# Side-chain replacements in a nanobody against an Actinomycetaceae cupin

The surface that this nanobody covers on its target, a cupin type-2 domain-containing protein from Actinomycetaceae, comprises a short acidic helix, the loop that follows it and neighbouring strands. Phenylalanines there offer nonpolar packing among charged side chains. All structures and binding effects described here are predictions from modelled interfaces, not measurements.

Target sequence: MTTHDTFVLRRNADMQREAREHMRDGAGTVHLTHILKPEEMFGRGRMFSEITLQPGESIGVHDHQGESEFYYILAGRGTYAVDDETFEVAAGDLTVVPDHHRHGIENTGDEPLVFIALILFTDDHE

Starting nanobody: QVQLVESGGGVVQAGGSLRLSCAASGSTDSILVTAWYRQAPGNVRRLVAAIIMSDGRTNYEDSVRGRFTISRDNAENTVSLQMNSLKPEDTAIYYCNVLQYDPDDDSATRSWGQGTQVTVSS

The two are predicted to dock like this:
């Protein structure tokens, strides 16, 4: 990572990578490349990451409270679930789960499903 | 779990200064960022200033840049907001917020203080 007092440049090779088994009670192992660290969002969000699912892998259905999550699909195909509905998604598609709703995603294709996940806080609090 | 206690609010004339403090206790080791938000009547909470606990980098809302300074004291688990050149528009409830990583939940989560009132009279 190259930094200056007023900006960040992070080379792909320097990004933090992790694997999470059964993410949100989903299937298989989810690979994440964290484009930003959560703290670098300065309290405005908590995730900006590239996610890869192999065929049959998934992020289980889960809810969001005080936040909204965005998936932007870079490659592959899959099935996106939101509340009681499902949709097929493919490269170039965007999904947005609103605050107080549930969603999940599965690679139902035969190639890697790669997408950007972004979580922003909505800050509507009592 | 972490508990947050704000202090330092009050009533001050325009042009004056106040220093807010946020004391964190409990499970403070995993705090990633501390932020101050404010909420004026009838509005949503808005981020005012944030500081990364590991390296001290800061970010400010444009309307407070140059007037407010966020700072940390990691030894005492406190974060302060020095507010100078206060304006009536700064009147709000100010909340301390932390983003804390929870390895058991595989995610970062937020915790809020109870808030402290700042009133700037003209």

Numbering is sequential along each chain, without an antibody scheme. Initially, binder V33 in CDR1 and A50, I52, R57 and N59 in CDR2 surround target F42, while CDR3 reaches target R20, P38, R46 and F121. Each variant is compared with the parent sequence, the best design up to that point.

## A108->E

This CDR3 replacement is predicted to boost binding. Alanine rests against target R46 and makes a backbone hydrogen bond to it, whereas glutamate forms a salt bridge with R46 and also reaches target P38. Charge pairing plausibly explains the gain, although binder R110 loses its salt bridge to target D123. The variant becomes the parent sequence.

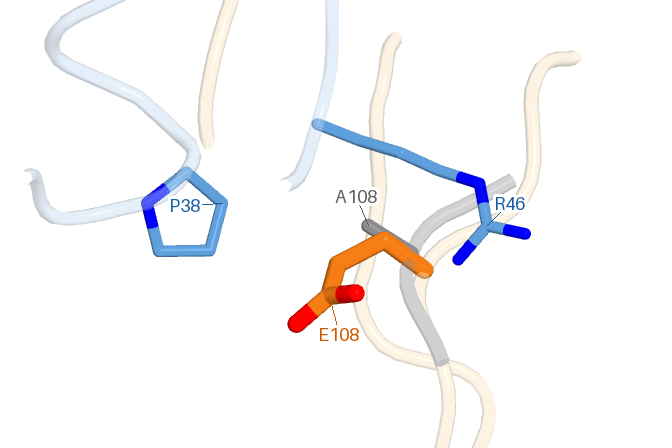
A108->E beside target P38 and R46, with the old side chain gray, the new one orange and target residues blue. Here and below, any dashes link polar atoms that lie close in one sampled model; the discussion ignores those that don't recur across predictions.

## L32->G/L99->T

Predicted binding is weaker with this pair, which is discarded. In CDR1, L32 grazes target P38 and E39, and glycine only E39. In CDR3, threonine gives up leucine's packing against target P38 and R46. The pose shifts, and binder Y37 loses its hydrogen bond to the target G43 backbone. Reduced packing may be responsible.

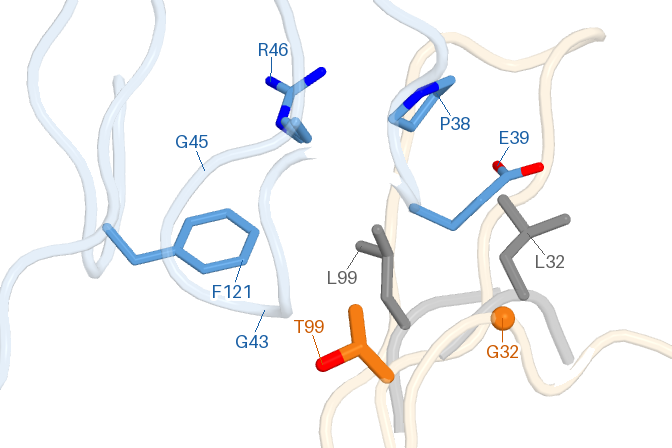
L32->G/L99->T with target P38, E39, G43, R46 and F121.

## N59->K

The variant is predicted to bind far more weakly and is not kept. N59 lies against target F42, and with lysine the nanobody cannot be placed reliably. A long, charged side chain may fit poorly beside this aromatic ring.

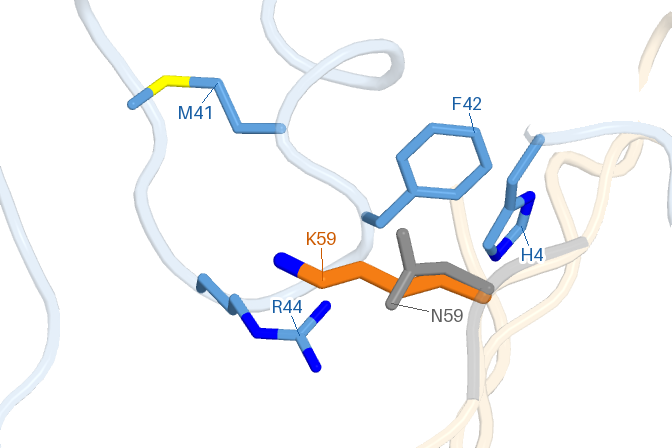
N59->K laid onto the parent pose, near target H4, M41, F42 and R44.

## L99->T/D105->R

Together, these CDR3 replacements are predicted to boost binding, and both are carried forward. In a shifted pose, T99 meets target F121 instead of P38 and R46. R105 brushes target R24 and Q65, where aspartate had no stable partner, and binder framework residues V44 and R45 engage target H125 and E126. Neither replacement can be credited alone.

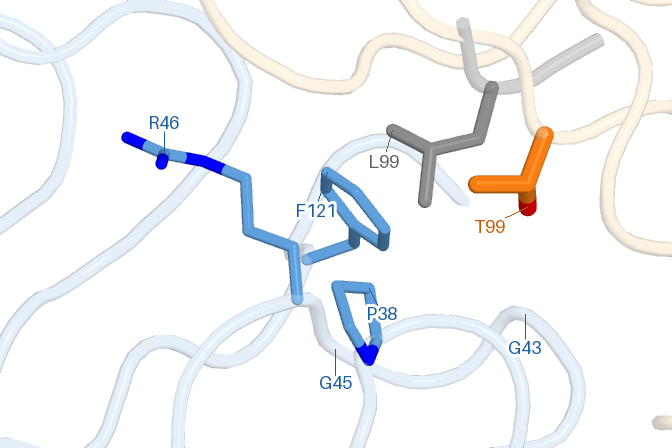
L99->T among target P38, G43, G45, R46 and F121.

## R105->K/R110->K

Predicted binding is far weaker with the two lysines, so the parent sequence stands. Binder R105 makes only glancing contact, but R110 lies against target F121, hydrogen-bonds to the G43 backbone and forms salt bridges with D123 and D124. The variant has no dependable pose, suggesting that charge alone cannot substitute for arginine at one or both positions.

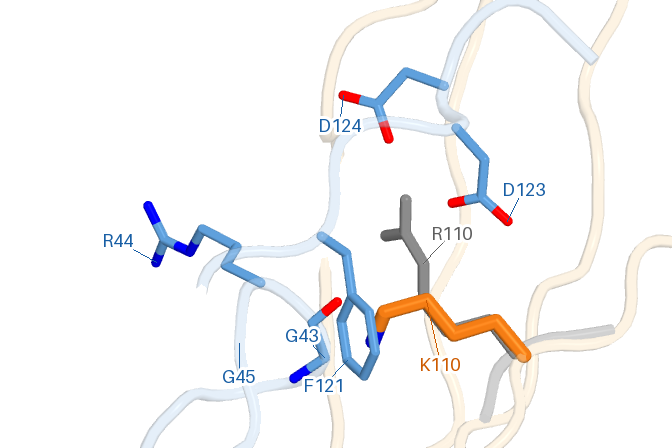
R110->K laid onto the parent pose, near target G43, F121, D123 and D124.

## N59->D/R110->L

This pair is predicted to diminish binding sharply and is dropped. Aspartate would place a charge beside target F42, and leucine cannot form salt bridges with target D123 and D124. Either could explain why no credible complex emerges.

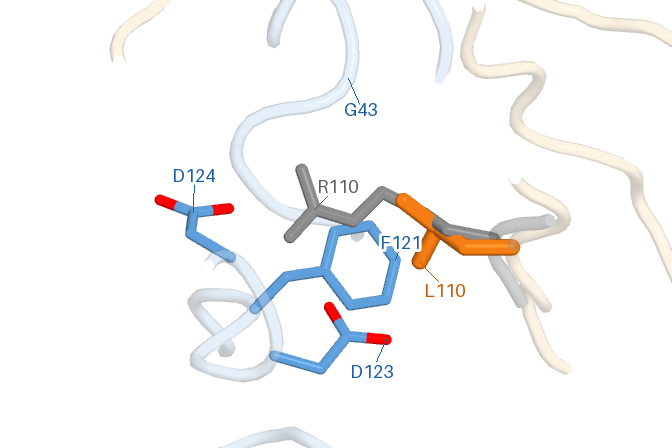
R110->L laid onto the parent pose, near target G43, F121, D123 and D124.

## E108->Y

With tyrosine, the nanobody is predicted to bind more weakly, and glutamate stays. Both side chains contact target P38 and R46, so local packing does not explain the result. Elsewhere, binder S107 gains a hydrogen bond to target R46, but binder V44 and R45 lose their contacts with target H125 and E126.

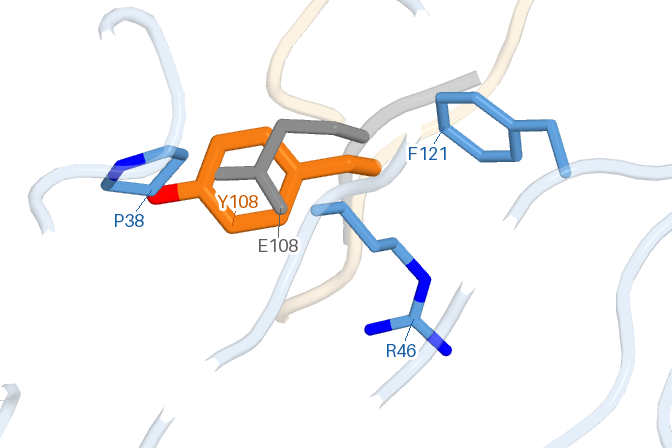
E108->Y beside target P38, R46 and F121.

## L32->Y/S107->Y

The two tyrosines make predicted binding much weaker and are rejected. Binder L32 only skims target P38 and E39, as S107 in CDR3 does target R46. There may be too little room for a ring at one of these sites, though the variant's pose is too uncertain to tell.

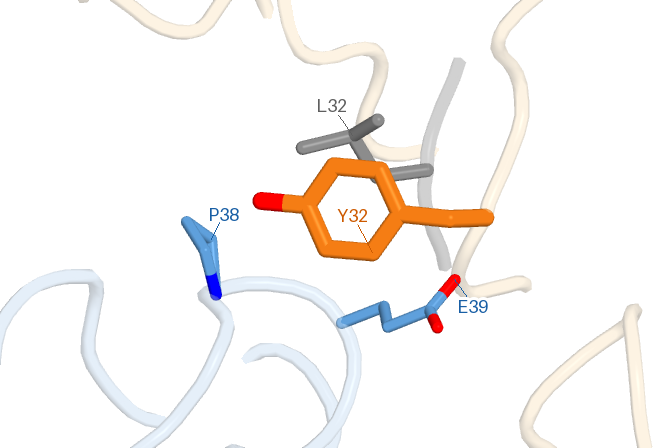
L32->Y beside target P38 and E39.

## I52->R/R110->K

This variant is predicted to bind far more weakly and is set aside. Arginine replaces a nonpolar side chain lying against target E39 and F42, while lysine may not reproduce binder R110's bonds to target G43, D123 and D124. No reliable pose is found, and the two effects cannot be separated.

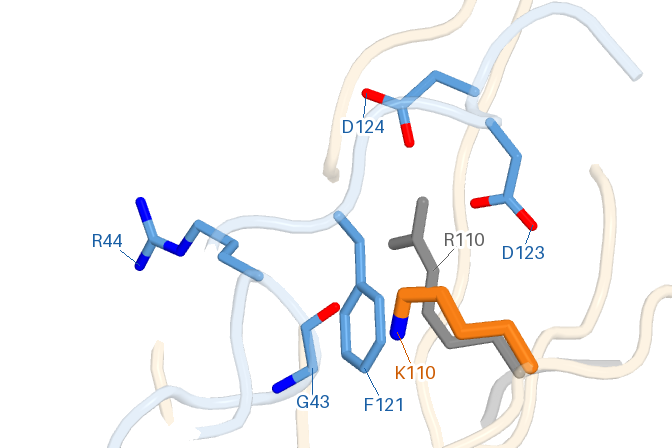
R110->K laid onto the parent pose, near target G43, R44, F121, D123 and D124.

## L32->G

On its own, glycine is predicted to diminish binding, leaving the parent sequence unchanged. Binder positions 32 and 108 lose touch with target P38, although binder Y101 gains a hydrogen bond to its backbone. The cost may come from lost framework contacts with target H125 and E126, or from binder R57 approaching the like-charged target R10.

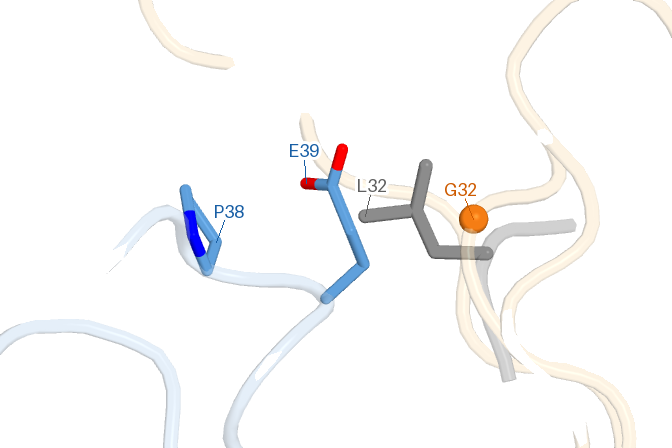
L32->G beside target P38 and E39.

## N59->I/R110->L

Predicted binding falls steeply, and neither replacement is retained. The nanobody has no well-defined placement. Isoleucine might seem suited to target F42, but any benefit fails to offset a leucine that cannot pair with target D123 and D124, and the isoleucine may itself be harmful.

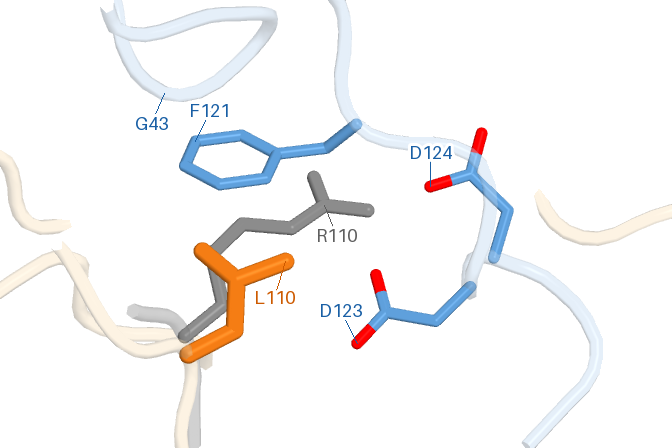
R110->L overlaid on the parent pose, with target G43, F121, D123 and D124.

## R57->Y/S107->E

Much weaker binding is predicted for this pair, which is discarded. Binder R57 contacts target F42 and forms a salt bridge with E40 that tyrosine cannot make. Glutamate at binder position 107 could in principle pair with target R46, but no trustworthy pose supports this.

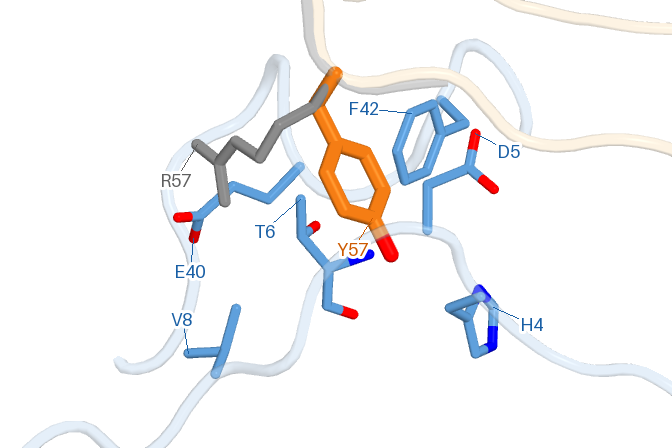
R57->Y laid onto the parent pose, near target H4, D5, E40 and F42.

## I52->K/R57->Y

These CDR2 replacements are predicted to diminish binding greatly and are not adopted. They remove both the isoleucine against target E39 and F42 and the arginine paired with target E40. Disrupting this cluster probably explains the lack of a settled pose.

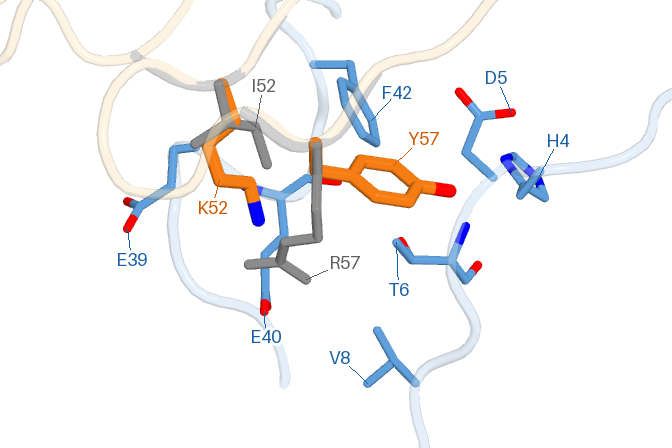
I52->K/R57->Y laid onto the parent pose, near target E39, E40 and F42.

## L32->G/E108->A

The combination is predicted to bind more tightly and becomes the parent sequence. G32 grazes only target E39, and A108 keeps target R46 while exchanging P38 for F121. Binder Y101 now lies against target P38 and hydrogen-bonds to its backbone, and binder I52 extends to target E40.

Because L32->G alone is unfavorable in the same parent, the return to alanine makes the difference. The two small residues may together let Y101 settle against the target helix, which would explain why glutamate helps in the starting design but not alongside G32.

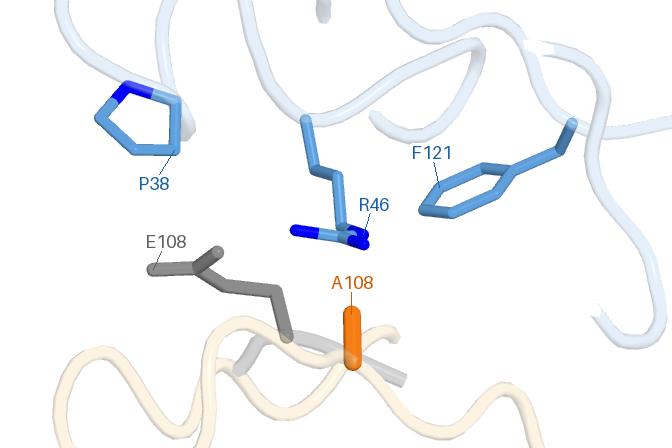
E108->A beside target P38, R46 and F121.

## I52->V/T58->N

Predicted binding is weaker, so these CDR2 replacements are dropped. The shorter valine keeps target E39 and F42 but no longer reaches E40. Asparagine touches target H4 without threonine's hydrogen bond to its backbone. Either loss could contribute.

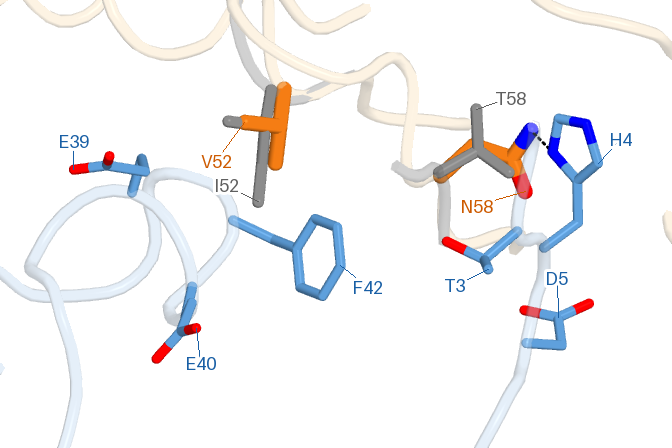
I52->V/T58->N with target H4, E39, E40 and F42.

## G56->Y/P103->N

Predicted binding is essentially unchanged, and the parent sequence is retained. Position 56 in CDR2 has no lasting target contact with either residue. In CDR3, N103 loses proline's backbone hydrogen bond to target R20, while binder D106 gains a salt bridge to that arginine, perhaps in compensation.

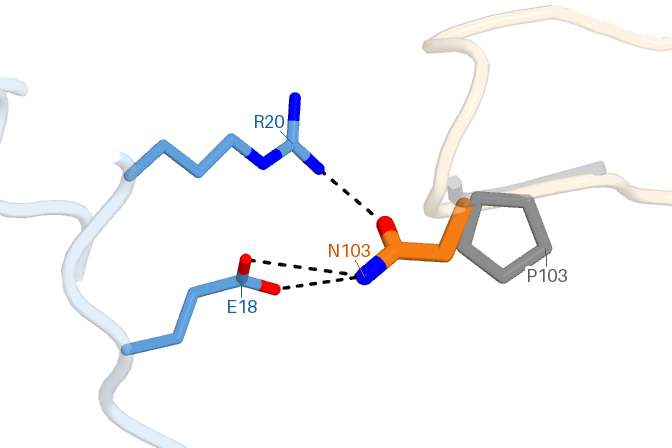
P103->N beside target E18 and R20.

## V33->E/T58->I

The variant is predicted to bind much more weakly and is rejected. Binder V33 sits against target E39, F42 and G43, so glutamate would bring negative charge to an already acidic helix. Isoleucine also lacks the hydroxyl with which T58 may bond to the target H4 backbone. Without a reliable pose, both explanations remain tentative.

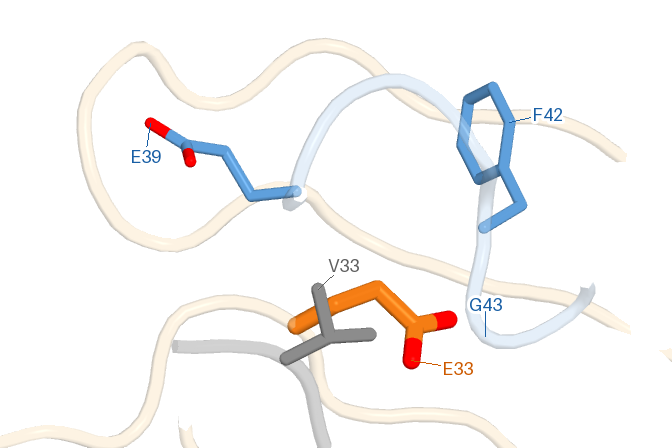
V33->E beside target E39, F42 and G43.

## L32->G/L99->T/D105->R

The best design overall carries these three replacements, with position 108 back at alanine, and is predicted to bind far more tightly than the starting nanobody.

Final sequence: QVQLVESGGGVVQAGGSLRLSCAASGSTDSIGVTAWYRQAPGNVRRLVAAIIMSDGRTNYEDSVRGRFTISRDNAENTVSLQMNSLKPEDTAIYYCNVTQYDPDRDSATRSWGQGTQVTVSS

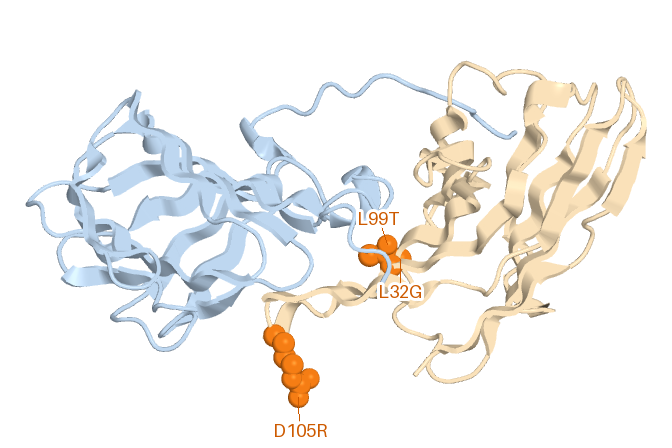
The final complex, with the target pale blue, the binder pale orange and side chains that differ from the start as orange spheres.

The predictions favor a binder that surrounds target F42 with uncharged side chains: nonpolar V33, A50 and I52, together with N59. Beside them, binder R57 supplies a positive partner for target E40, and T58 hydrogen-bonds to the target H4 backbone.

In CDR3, the favored arrangement places T99, A108 and R110 against target F121, aromatic Y101 against target P38, and acidic D106 with target R24 and R46. Small residues at binder positions 32 and 108 are favored together, and T99 is supported only in combination with R105.

The predictions argue against lysine at binder position 59. They also disfavor new charges at 33 or 52, tyrosines at both 32 and 107, and loss of arginine at 57 or 110, although this evidence comes entirely from paired replacements.